# An antibody Fv against a Lactobacillaceae phage protein

The starting design was an antibody Fv that sat across several helices and a loop of its target, a phage protein from Lactobacillaceae.

Target: MNIKVNDKEFELNFGIGFLRELDKVAGVDVQGISMGMALTRTLPALKGWDMLALINALYCATHADNPRPSYDDVANAVGSQTDKQIEKLFTDVLAELKKSPVVRFSVNKLTQN

Starting design: VH: QVQLQESGPGLVAPSQSLSITCTVSGFSLTSSNVNWVRQPPGKGLEWLGMITWFGSTFYNSALKSRLSISKDNSKSQVFLKMNSLHTDDTARYYCAREKYLIFDYWGQGTTLTVSS VL: DIVLTQSPASLSASVGETVTITCRASGNIEFYLAWYQQKQGKSPQLLVYYINQLADGVPSRFSGSGSGTQYSLKINSLQPEDFGSYYCQHSDETSVTFGGGTKLEIK

Predicted starting complex, target first:
């Protein structure tokens, strides 16, 4: 999955680096459980169509790009889209998260305890 | 203070159309999603559909052909329209605010009776 | 399309008893399960969300649990105000489904 920011294409990565970035942006850093806490806030927010959660997820997924887009540039790129384009971004991000083995493993850990 | 209030016709004949209005206060329709739920007398809750803060709509697949949800952000109103009413559509109709997949505030509901 | 099957459909219990209501999902719902309480003649109210999180103001005698397809709401030491109907709910980005409900009546 790619996103266009300032007429440039950026590849999105929803692996372990995404989870680490997400904890910095969307979570409270608590000892030994920070990765899981960010997902428990972000996943229901994305499924509930929350704009800030979408921007955070997209930005965190650019962690492996070089050069990397800024948070504000990602936010502006999302904010300039139509309602249909925003809906598609949500559904595409949710589809990528569903495919991510590290996201599935983390979600399983949250639901087992 | 978050508040939702439903208003509707009360009594409608079969084959007619229903229009119910949900008026909200204490939050913006541009910051939250709104869901419609009904409850037939003595029965359980049935989800009808939703409208997102940005205007996308989703419906119960069994009822989708008869339902339309719209809103007016400036009037803080959400509208439920249902066509081709049956007596089985007799129920109490609720609107509820949704954040993060949670229905945290509900209206008091309005009763619709479908009868000849 | 997820279907939620609640059991029992009705339950009689005395004040001070502990009761458990179950909700079975037709597929994987991850952690997106909520419980609502509806007292006679009133609107539903959020009780538990994300399986086991108590909504604000809900007494600690309520607890949610479960994983996979099997979920439970437990009410320890029933109080007079706990009698009414209980509904489990699952939501995803485009749909919502409710369980059939459990009516909890005073014995």
């Amino acid at each position: 999955m790619n996103i266009k920011v300032n007429d440039k294409e950026f590849e999105l990565n929803f692996g372990i680096g995404f989870l680490r970035e997400l904890d910095k942006v969307a979570g409270v850093d608590v000892q030994g459980i920070s990765m899981g806490m960010a997902l428990t806030r972000t996943l229901p927010a994305l499924k509930g169509w929350d704009m800030l959660a979408l921007i955070n997820a997209l930005y965190c997924a650019t962690h492996a790009d070089n050069p990397r887009p800024s948070y504000d540039d990602v936010a502006n790129a999302v904010g300039s889209q139509t309602d249909k384009q925003i809906e598609k971004l949500f559904t595409d991000v949710l589809a990528e998260l569903k495919k991510s083995p590290v996201v599935r493993f983390s979600v399983n850990k949250l639901t087992q305890n | 203070q978050v508040q939702l209030q439903e208003s509707g016709p009360g009594l409608v004949a079969p084959s007619q159309s229903l229009s119910i209005t949900c008026t909200v206060s204490g939050f913006s329709l541009t910051s939250s999603n709104v869901n419609w739920v009904r409850q037939p007398p003595g029965k359980g809750l049935e989800w009808l559909g939703m409208i997102t803060w940005f205007g996308s709509t989703f419906y119960n697949s069994a009822l989708k052909s008869r339902l339309s949800i719209s809103k007016d952000n400036s009037k803080s109103q959400v509208f439920l329209k249902m066509n081709s009413l049956h007596t089985d559509d007799t129920a109490r109709y609720y609107c509820a605010r949704e954040k993060y997949l949670i229905f945290d505030y509900w209206g008091q509901g309005t009763t619709l009776t479908v009868s000849s | 399309d997820i279907v939620l099957t609640q059991s029992p459909a009705s339950l009689s219990a005395s004040v001070g008893e502990t009761v458990t209501i179950t909700c079975r999902a037709s597929g994987n719902i991850e952690f997106y399960l909520a419980w609502y309480q509806q007292k006679q003649g009133k609107s539903p109210q959020l009780l538990v969300y994300y399986i086991n999180q108590l909504a604000d103001g809900v007494p600690s005698r309520f607890s949610g649990s479960g994983s996979g397809t099997q979920y439970s709401l437990k009410i320890n030491s029933l109080q007079p105000e706990d009698f009414g109907s209980y509904y489990c709910q699952h939501s995803d980005e485009t749909s919502v489904t409710f369980g059939g409900g459990t009516k909890l009546e005073i014995k």

Nothing was measured experimentally; all structures and binding effects were computed. Numbering is sequential along each chain, and residues not marked heavy or light belong to the target.

Heavy CDR2 gathered around Trp49 in the target's loop, while heavy CDR3 and light CDR1 covered the helical residues Pro44 and Lys47. Light Glu93 linked these patches through a salt bridge to Lys47 and a backbone hydrogen bond to Trp49. Each mutant was made from and compared with the working design, the best so far, and edits were kept only where stated.

## The Trp49 loop and neighboring helices

The first mutant changed heavy Asn33, which hydrogen-bonded to the Gly48 backbone, to Ser, and heavy Phe54, which touched Trp49, Asp83 and Glu87, to Met. Predicted affinity was about unchanged. The serine only grazed Gly48, and the methionine lay against Trp49, Ile86 and Phe90. Either the hydrogen bond mattered little or the new nonpolar contacts offset its loss.

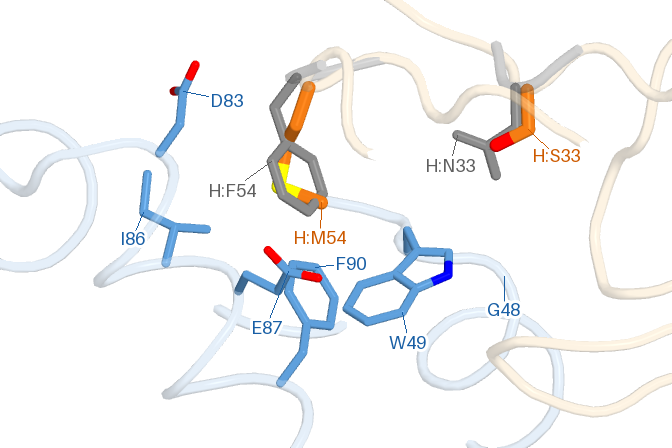
Heavy Asn33 to Ser and Phe54 to Met near Gly48, Trp49 and Phe90, with old side chains gray, new ones orange and target residues blue. Here and below, any dashes link polar atoms that lie close in one sampled model; the text goes by what most predictions agree on, which may be fewer bonds.

Heavy Phe58, which rested on Trp49, was changed to Leu. Predicted affinity fell. Leucine scarcely reached Trp49, and light Glu93 lost its packing and hydrogen bond there, suggesting that the ring supported neighboring contacts.

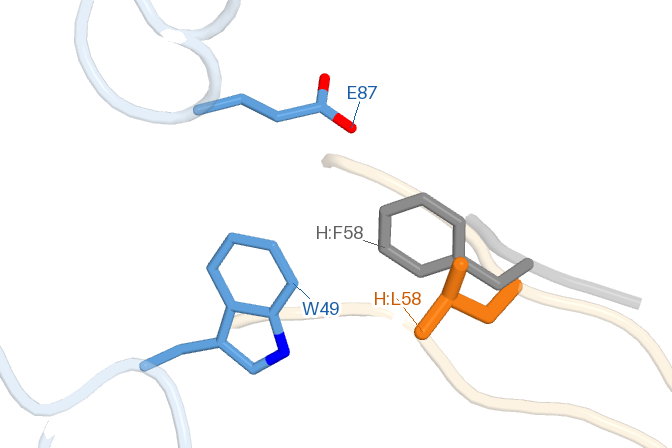
Heavy Phe58 to Leu beside Trp49 and Glu87.

Heavy Thr52 to Tyr altered another residue lying against Trp49. This mutant was expected to be a much weaker binder. It could not be placed reliably on the target, perhaps because the site lacked room for a ring.

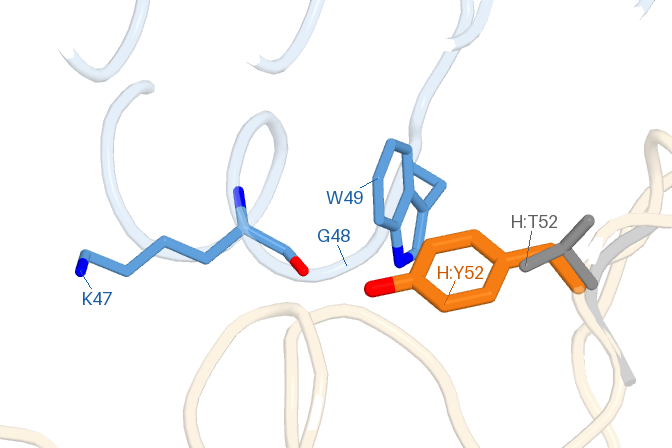
Heavy Thr52 to Tyr, overlaid on the earlier pose near Lys47, Gly48 and Trp49.

Heavy Leu101, in contact with Pro44 and Lys47, was changed to Ser. Predicted affinity fell sharply, and no dependable structure emerged. A small polar group probably could not cover the proline ring and the lysine's hydrocarbon stem.

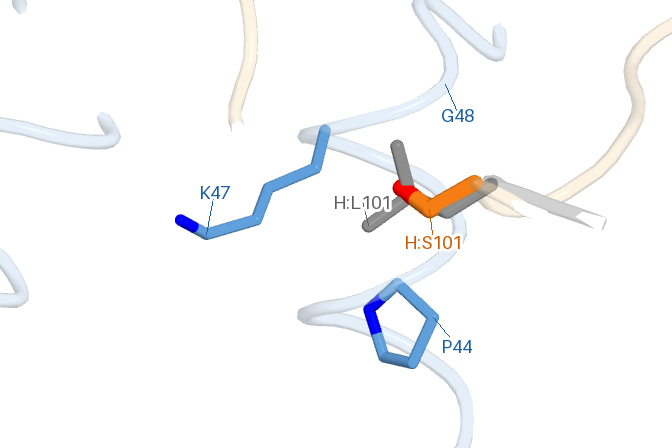
Heavy Leu101 to Ser beside Pro44 and Lys47.

Heavy Phe54 to Tyr added a hydroxyl to the ring that met Trp49, Asp83 and Glu87. The edit was expected to hurt badly. Tyrosine kept Trp49 and hydrogen-bonded to Glu87 but lost Asp83, while light Phe31 gained Thr40. Accommodating a polar group here may have cost more than the bond returned.

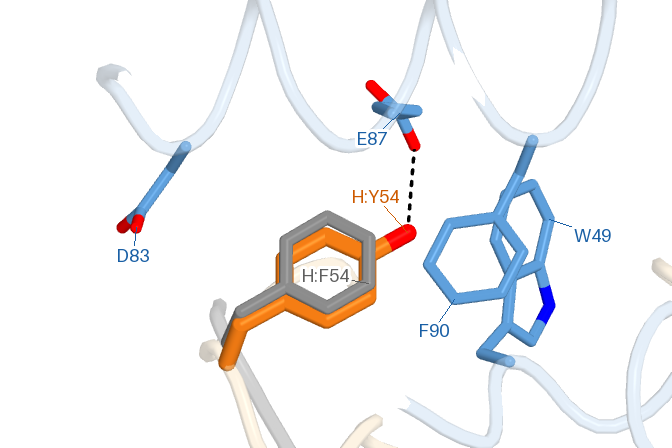
Heavy Phe54 to Tyr among Trp49, Asp83, Glu87 and Phe90.

Heavy Asn33 to Leu was paired with heavy Trp53 to Gln. The asparagine had bonded to the Gly48 backbone, while the tryptophan had bonded to the Trp49 backbone and touched Trp49 and Met51. Predicted affinity rose, and both edits entered the working design. Leucine settled against Gly48, and glutamine retained the Trp49 interactions but not Met51. Heavy Phe54 gained Ile86 and Phe90, and light Phe31 gained Thr40. Closer nonpolar packing was a plausible cause, though neither edit could be credited alone.

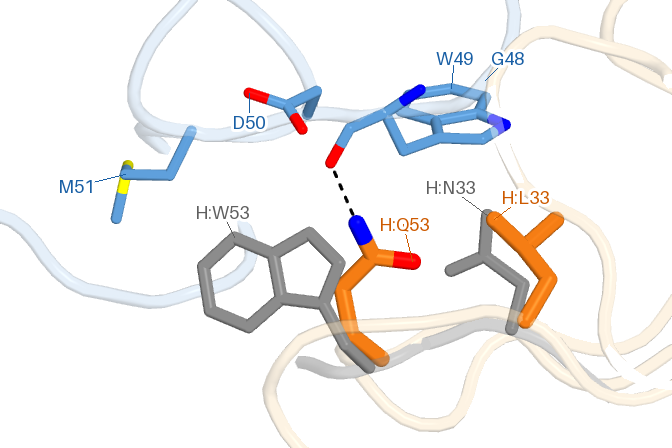
Heavy Asn33 to Leu and Trp53 to Gln near Gly48, Trp49 and Met51.

## Heavy CDR3 and CDR2

The next mutant combined heavy Tyr100 to Arg, at a contact with Pro44 and Ala45, and heavy Leu101 to Val, at a contact with Pro44 and Lys47. A far weaker binder was expected. Its placement was uncertain; either edit might have uncovered Pro44.

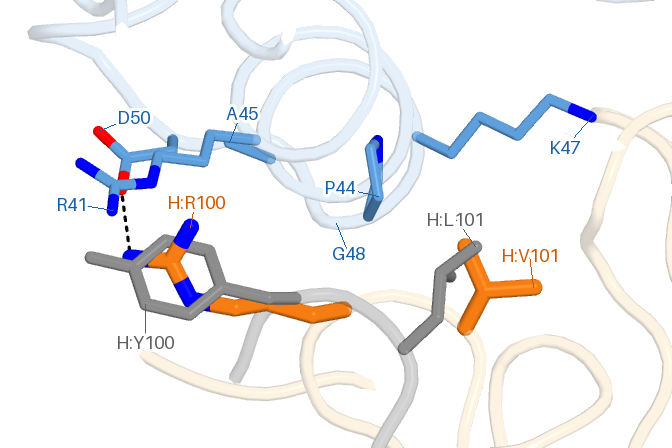
Heavy Tyr100 to Arg and Leu101 to Val near Arg41, Pro44 and Lys47.

Heavy Phe58, still against Trp49, was changed to Val. Predicted affinity fell steeply, with no reliable binding geometry. Like leucine, valine was probably too short to replace the ring.

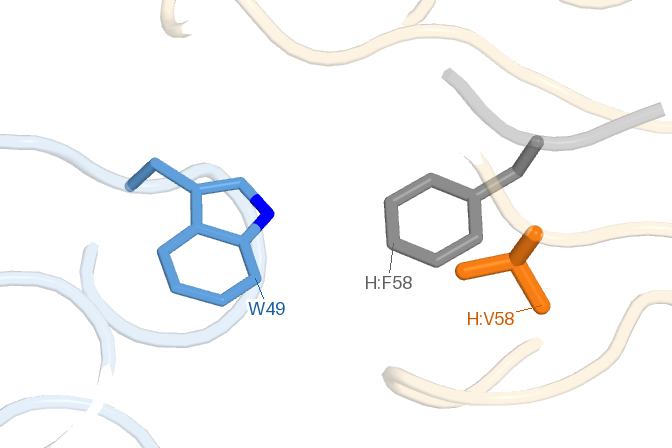
Heavy Phe58 to Val beside Trp49.

Heavy Phe54 to His accompanied heavy Leu101 to Glu. The phenylalanine now touched Trp49, Met51, Asp83, Ile86, Glu87 and Phe90, and the leucine covered Pro44 and Lys47. Together the edits were expected to hurt severely. No trustworthy complex was obtained, and added polarity at either site could have been responsible.

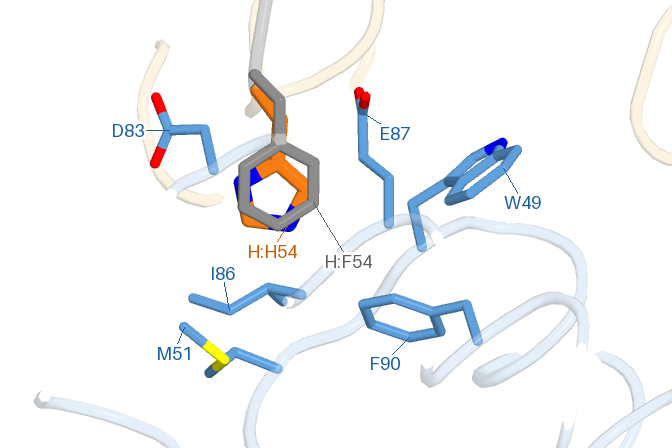
Heavy Phe54 to His, overlaid on the earlier pose near Trp49, Ile86 and Phe90.

## Light CDR1 and heavy CDR3 around Pro44

Light Phe31, which spanned Thr40, Pro44 and Leu110, was changed to Ile. The mutant was expected to be a weaker binder. Isoleucine met only Thr111, and packing was lost between light Glu30 and Val107, light Tyr50 and Thr40, and light Glu93 and Trp49. The ring apparently helped seat the light chain.

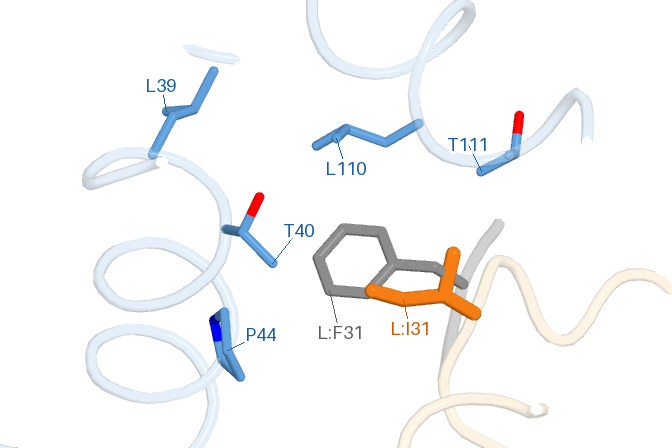
Light Phe31 to Ile among Thr40, Pro44, Leu110 and Thr111.

Heavy Tyr100 to His and heavy Leu101 to Asp changed the pair covering Pro44, Ala45 and Lys47. Predicted affinity fell greatly. The structure was too uncertain to interpret, though a charge in place of leucine was a plausible liability.

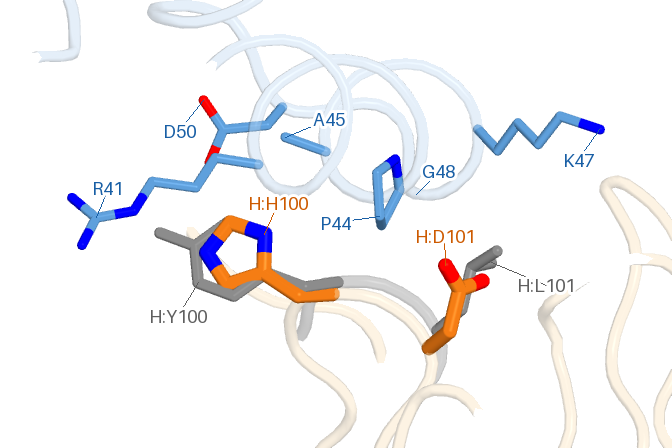
Heavy Tyr100 to His and Leu101 to Asp, overlaid on the earlier pose near Pro44, Lys47 and Asp50.

Light Phe31 to Glu put an acid where the ring had met Thr40, Pro44 and Leu110. This was expected to hurt greatly. Glutamate touched only Thr111; heavy Tyr100 lost Pro44, light Glu30 lost Val107, and light Tyr50 lost Thr40. Charge likely suited this mostly nonpolar patch poorly.

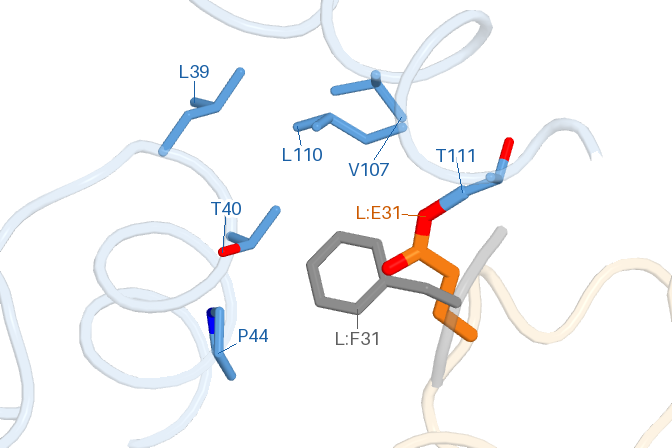
Light Phe31 to Glu near Thr40, Pro44, Val107 and Thr111.

Light Phe31 to Met offered the same patch a flexible nonpolar chain. Predicted affinity fell a long way. Methionine held only Pro44, and light Tyr50 again lost Thr40, suggesting that hydrophobicity without the ring's shape was insufficient.

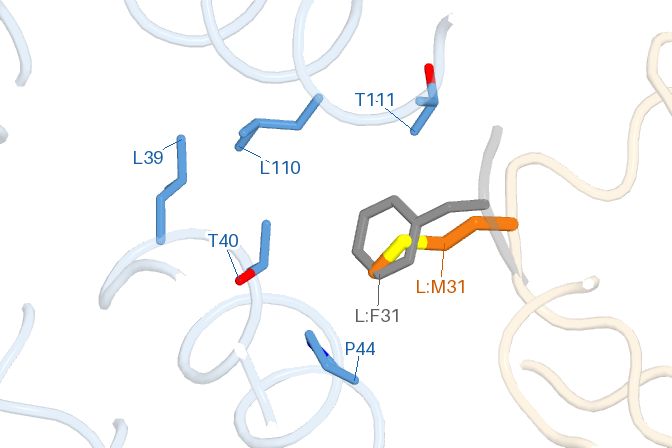
Light Phe31 to Met near Thr40, Pro44 and Leu110.

Heavy Tyr100, lying on Pro44 and Ala45, was changed to His alone. The mutant was expected to be a stronger binder and became the working design. Histidine kept those contacts and added packing and a hydrogen bond with Asp50, while heavy Leu33 reached Trp49. The smaller polar ring may have fitted better beside the acid. This also pointed to heavy Asp101 as the problem in the earlier pairing.

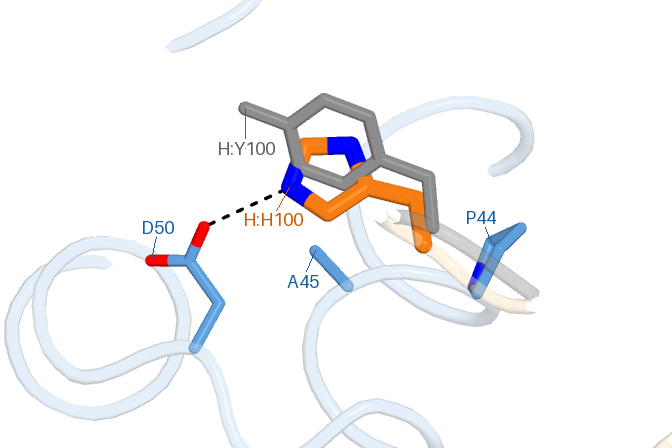
Heavy Tyr100 to His with Pro44, Ala45 and Asp50.

Heavy His100 to Gln, at that same site, was combined with light Tyr32 to Phe, at a contact with Pro44 and Lys47. Predicted affinity held roughly steady. Glutamine kept Pro44 and Ala45 but lost Asp50, and phenylalanine added Leu43. Light Glu30 formed a salt bridge with Lys47, while light Glu93 lost Leu94. Gains and losses may have canceled.

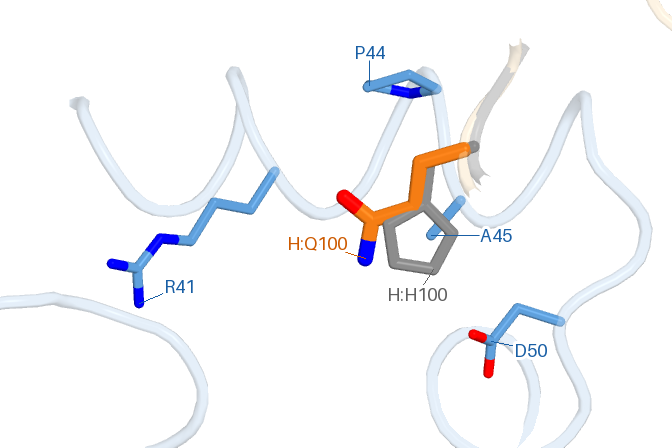
Heavy His100 to Gln near Pro44, Ala45 and Asp50.

Light Phe31 to Ile was tried again, now that the ring touched Leu43 as well as Thr40, Pro44 and Leu110. Predicted affinity fell. Isoleucine merely brushed Thr40, Leu110 and Thr111. Heavy Leu33 and heavy Phe54 lost Trp49, and light Tyr50 lost Thr40, which apparently outweighed a new salt bridge from light Glu30 to Lys47.

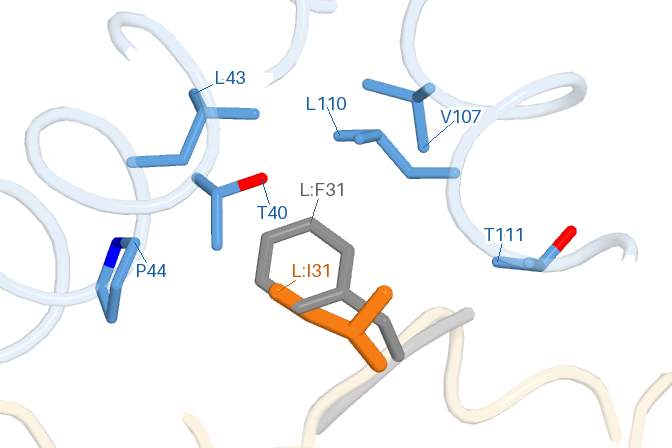
Light Phe31 to Ile among Thr40, Leu43, Pro44 and Leu110.

## Heavy CDR3 near Gly48

Heavy Leu101 to Phe enlarged the side chain over Pro44 and Lys47. A much weaker binder was expected, and its position on the target remained unresolved. The site seemed to select for leucine's shape as well as its nonpolar character.

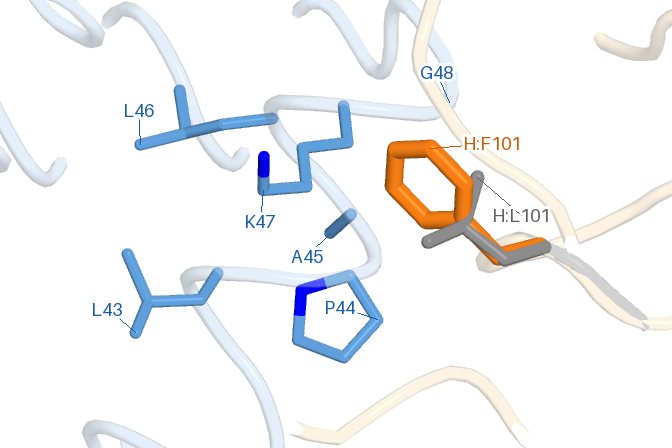
Heavy Leu101 to Phe, overlaid on the earlier pose near Pro44, Lys47 and Gly48.

Heavy Glu98, which had no consistent target contact, was changed to Leu. The edit was expected to help and was kept. Leucine made no lasting contact either. Elsewhere, heavy Leu33 gained packing on Gly48 and light Glu30 formed the Lys47 salt bridge, while heavy Thr52 and heavy Gln53 lost packing on Trp49. These shifts did not clearly explain the gain; removing a partly buried charge was one possibility.

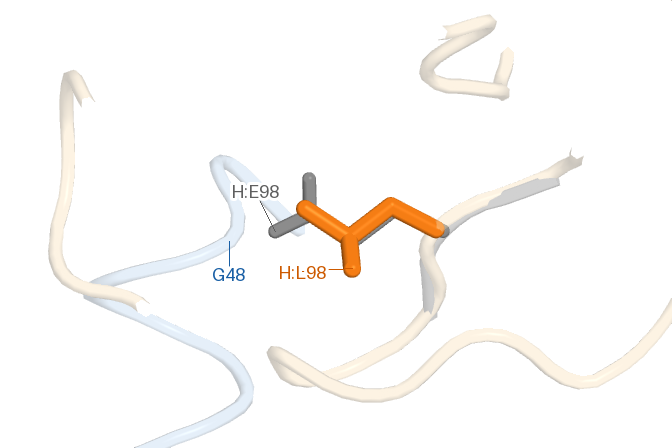
Heavy Glu98 to Leu near Gly48.

## The whole interface

The best design carried heavy Asn33 to Leu, Trp53 to Gln, Glu98 to Leu and Tyr100 to His, with the light chain unchanged. Its predicted affinity was far above that of the start, and its interface was modelled with confidence.

Final design: VH: QVQLQESGPGLVAPSQSLSITCTVSGFSLTSSLVNWVRQPPGKGLEWLGMITQFGSTFYNSALKSRLSISKDNSKSQVFLKMNSLHTDDTARYYCARLKHLIFDYWGQGTTLTVSS VL: DIVLTQSPASLSASVGETVTITCRASGNIEFYLAWYQQKQGKSPQLLVYYINQLADGVPSRFSGSGSGTQYSLKINSLQPEDFGSYYCQHSDETSVTFGGGTKLEIK

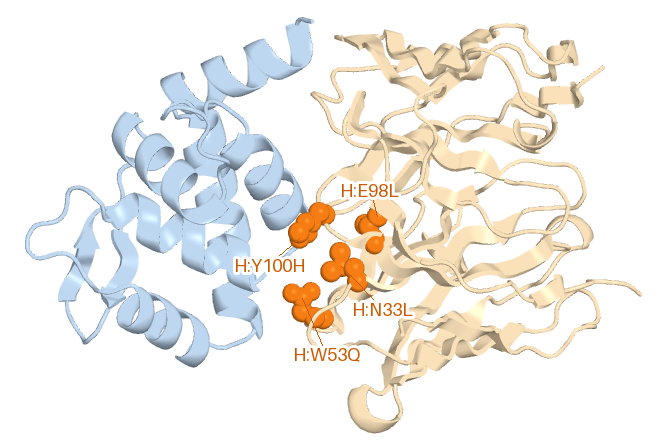
The final complex, with the target pale blue, the binder pale orange and the changed side chains as orange spheres.

The predictions favored closely fitted nonpolar side chains: heavy Leu101 on Pro44 and Lys47, light Phe31 between Pro44 and Leu110, and heavy Phe54 against Ile86 and Phe90, where Met was tolerated in a double mutant. They also favored Phe at heavy 58, although its contact with Trp49 was not evident in the final complex.

Around this core they favored heavy Leu33 together with heavy Gln53 along the Trp49 loop, heavy His100 beside Asp50, and Leu over Glu at heavy 98. They argued against Tyr at heavy 52 or 54, nonaromatic replacements at heavy 58 or light 31, and smaller, charged or bulkier residues at heavy 101. A new hydrogen bond or salt bridge did not by itself ensure higher predicted affinity.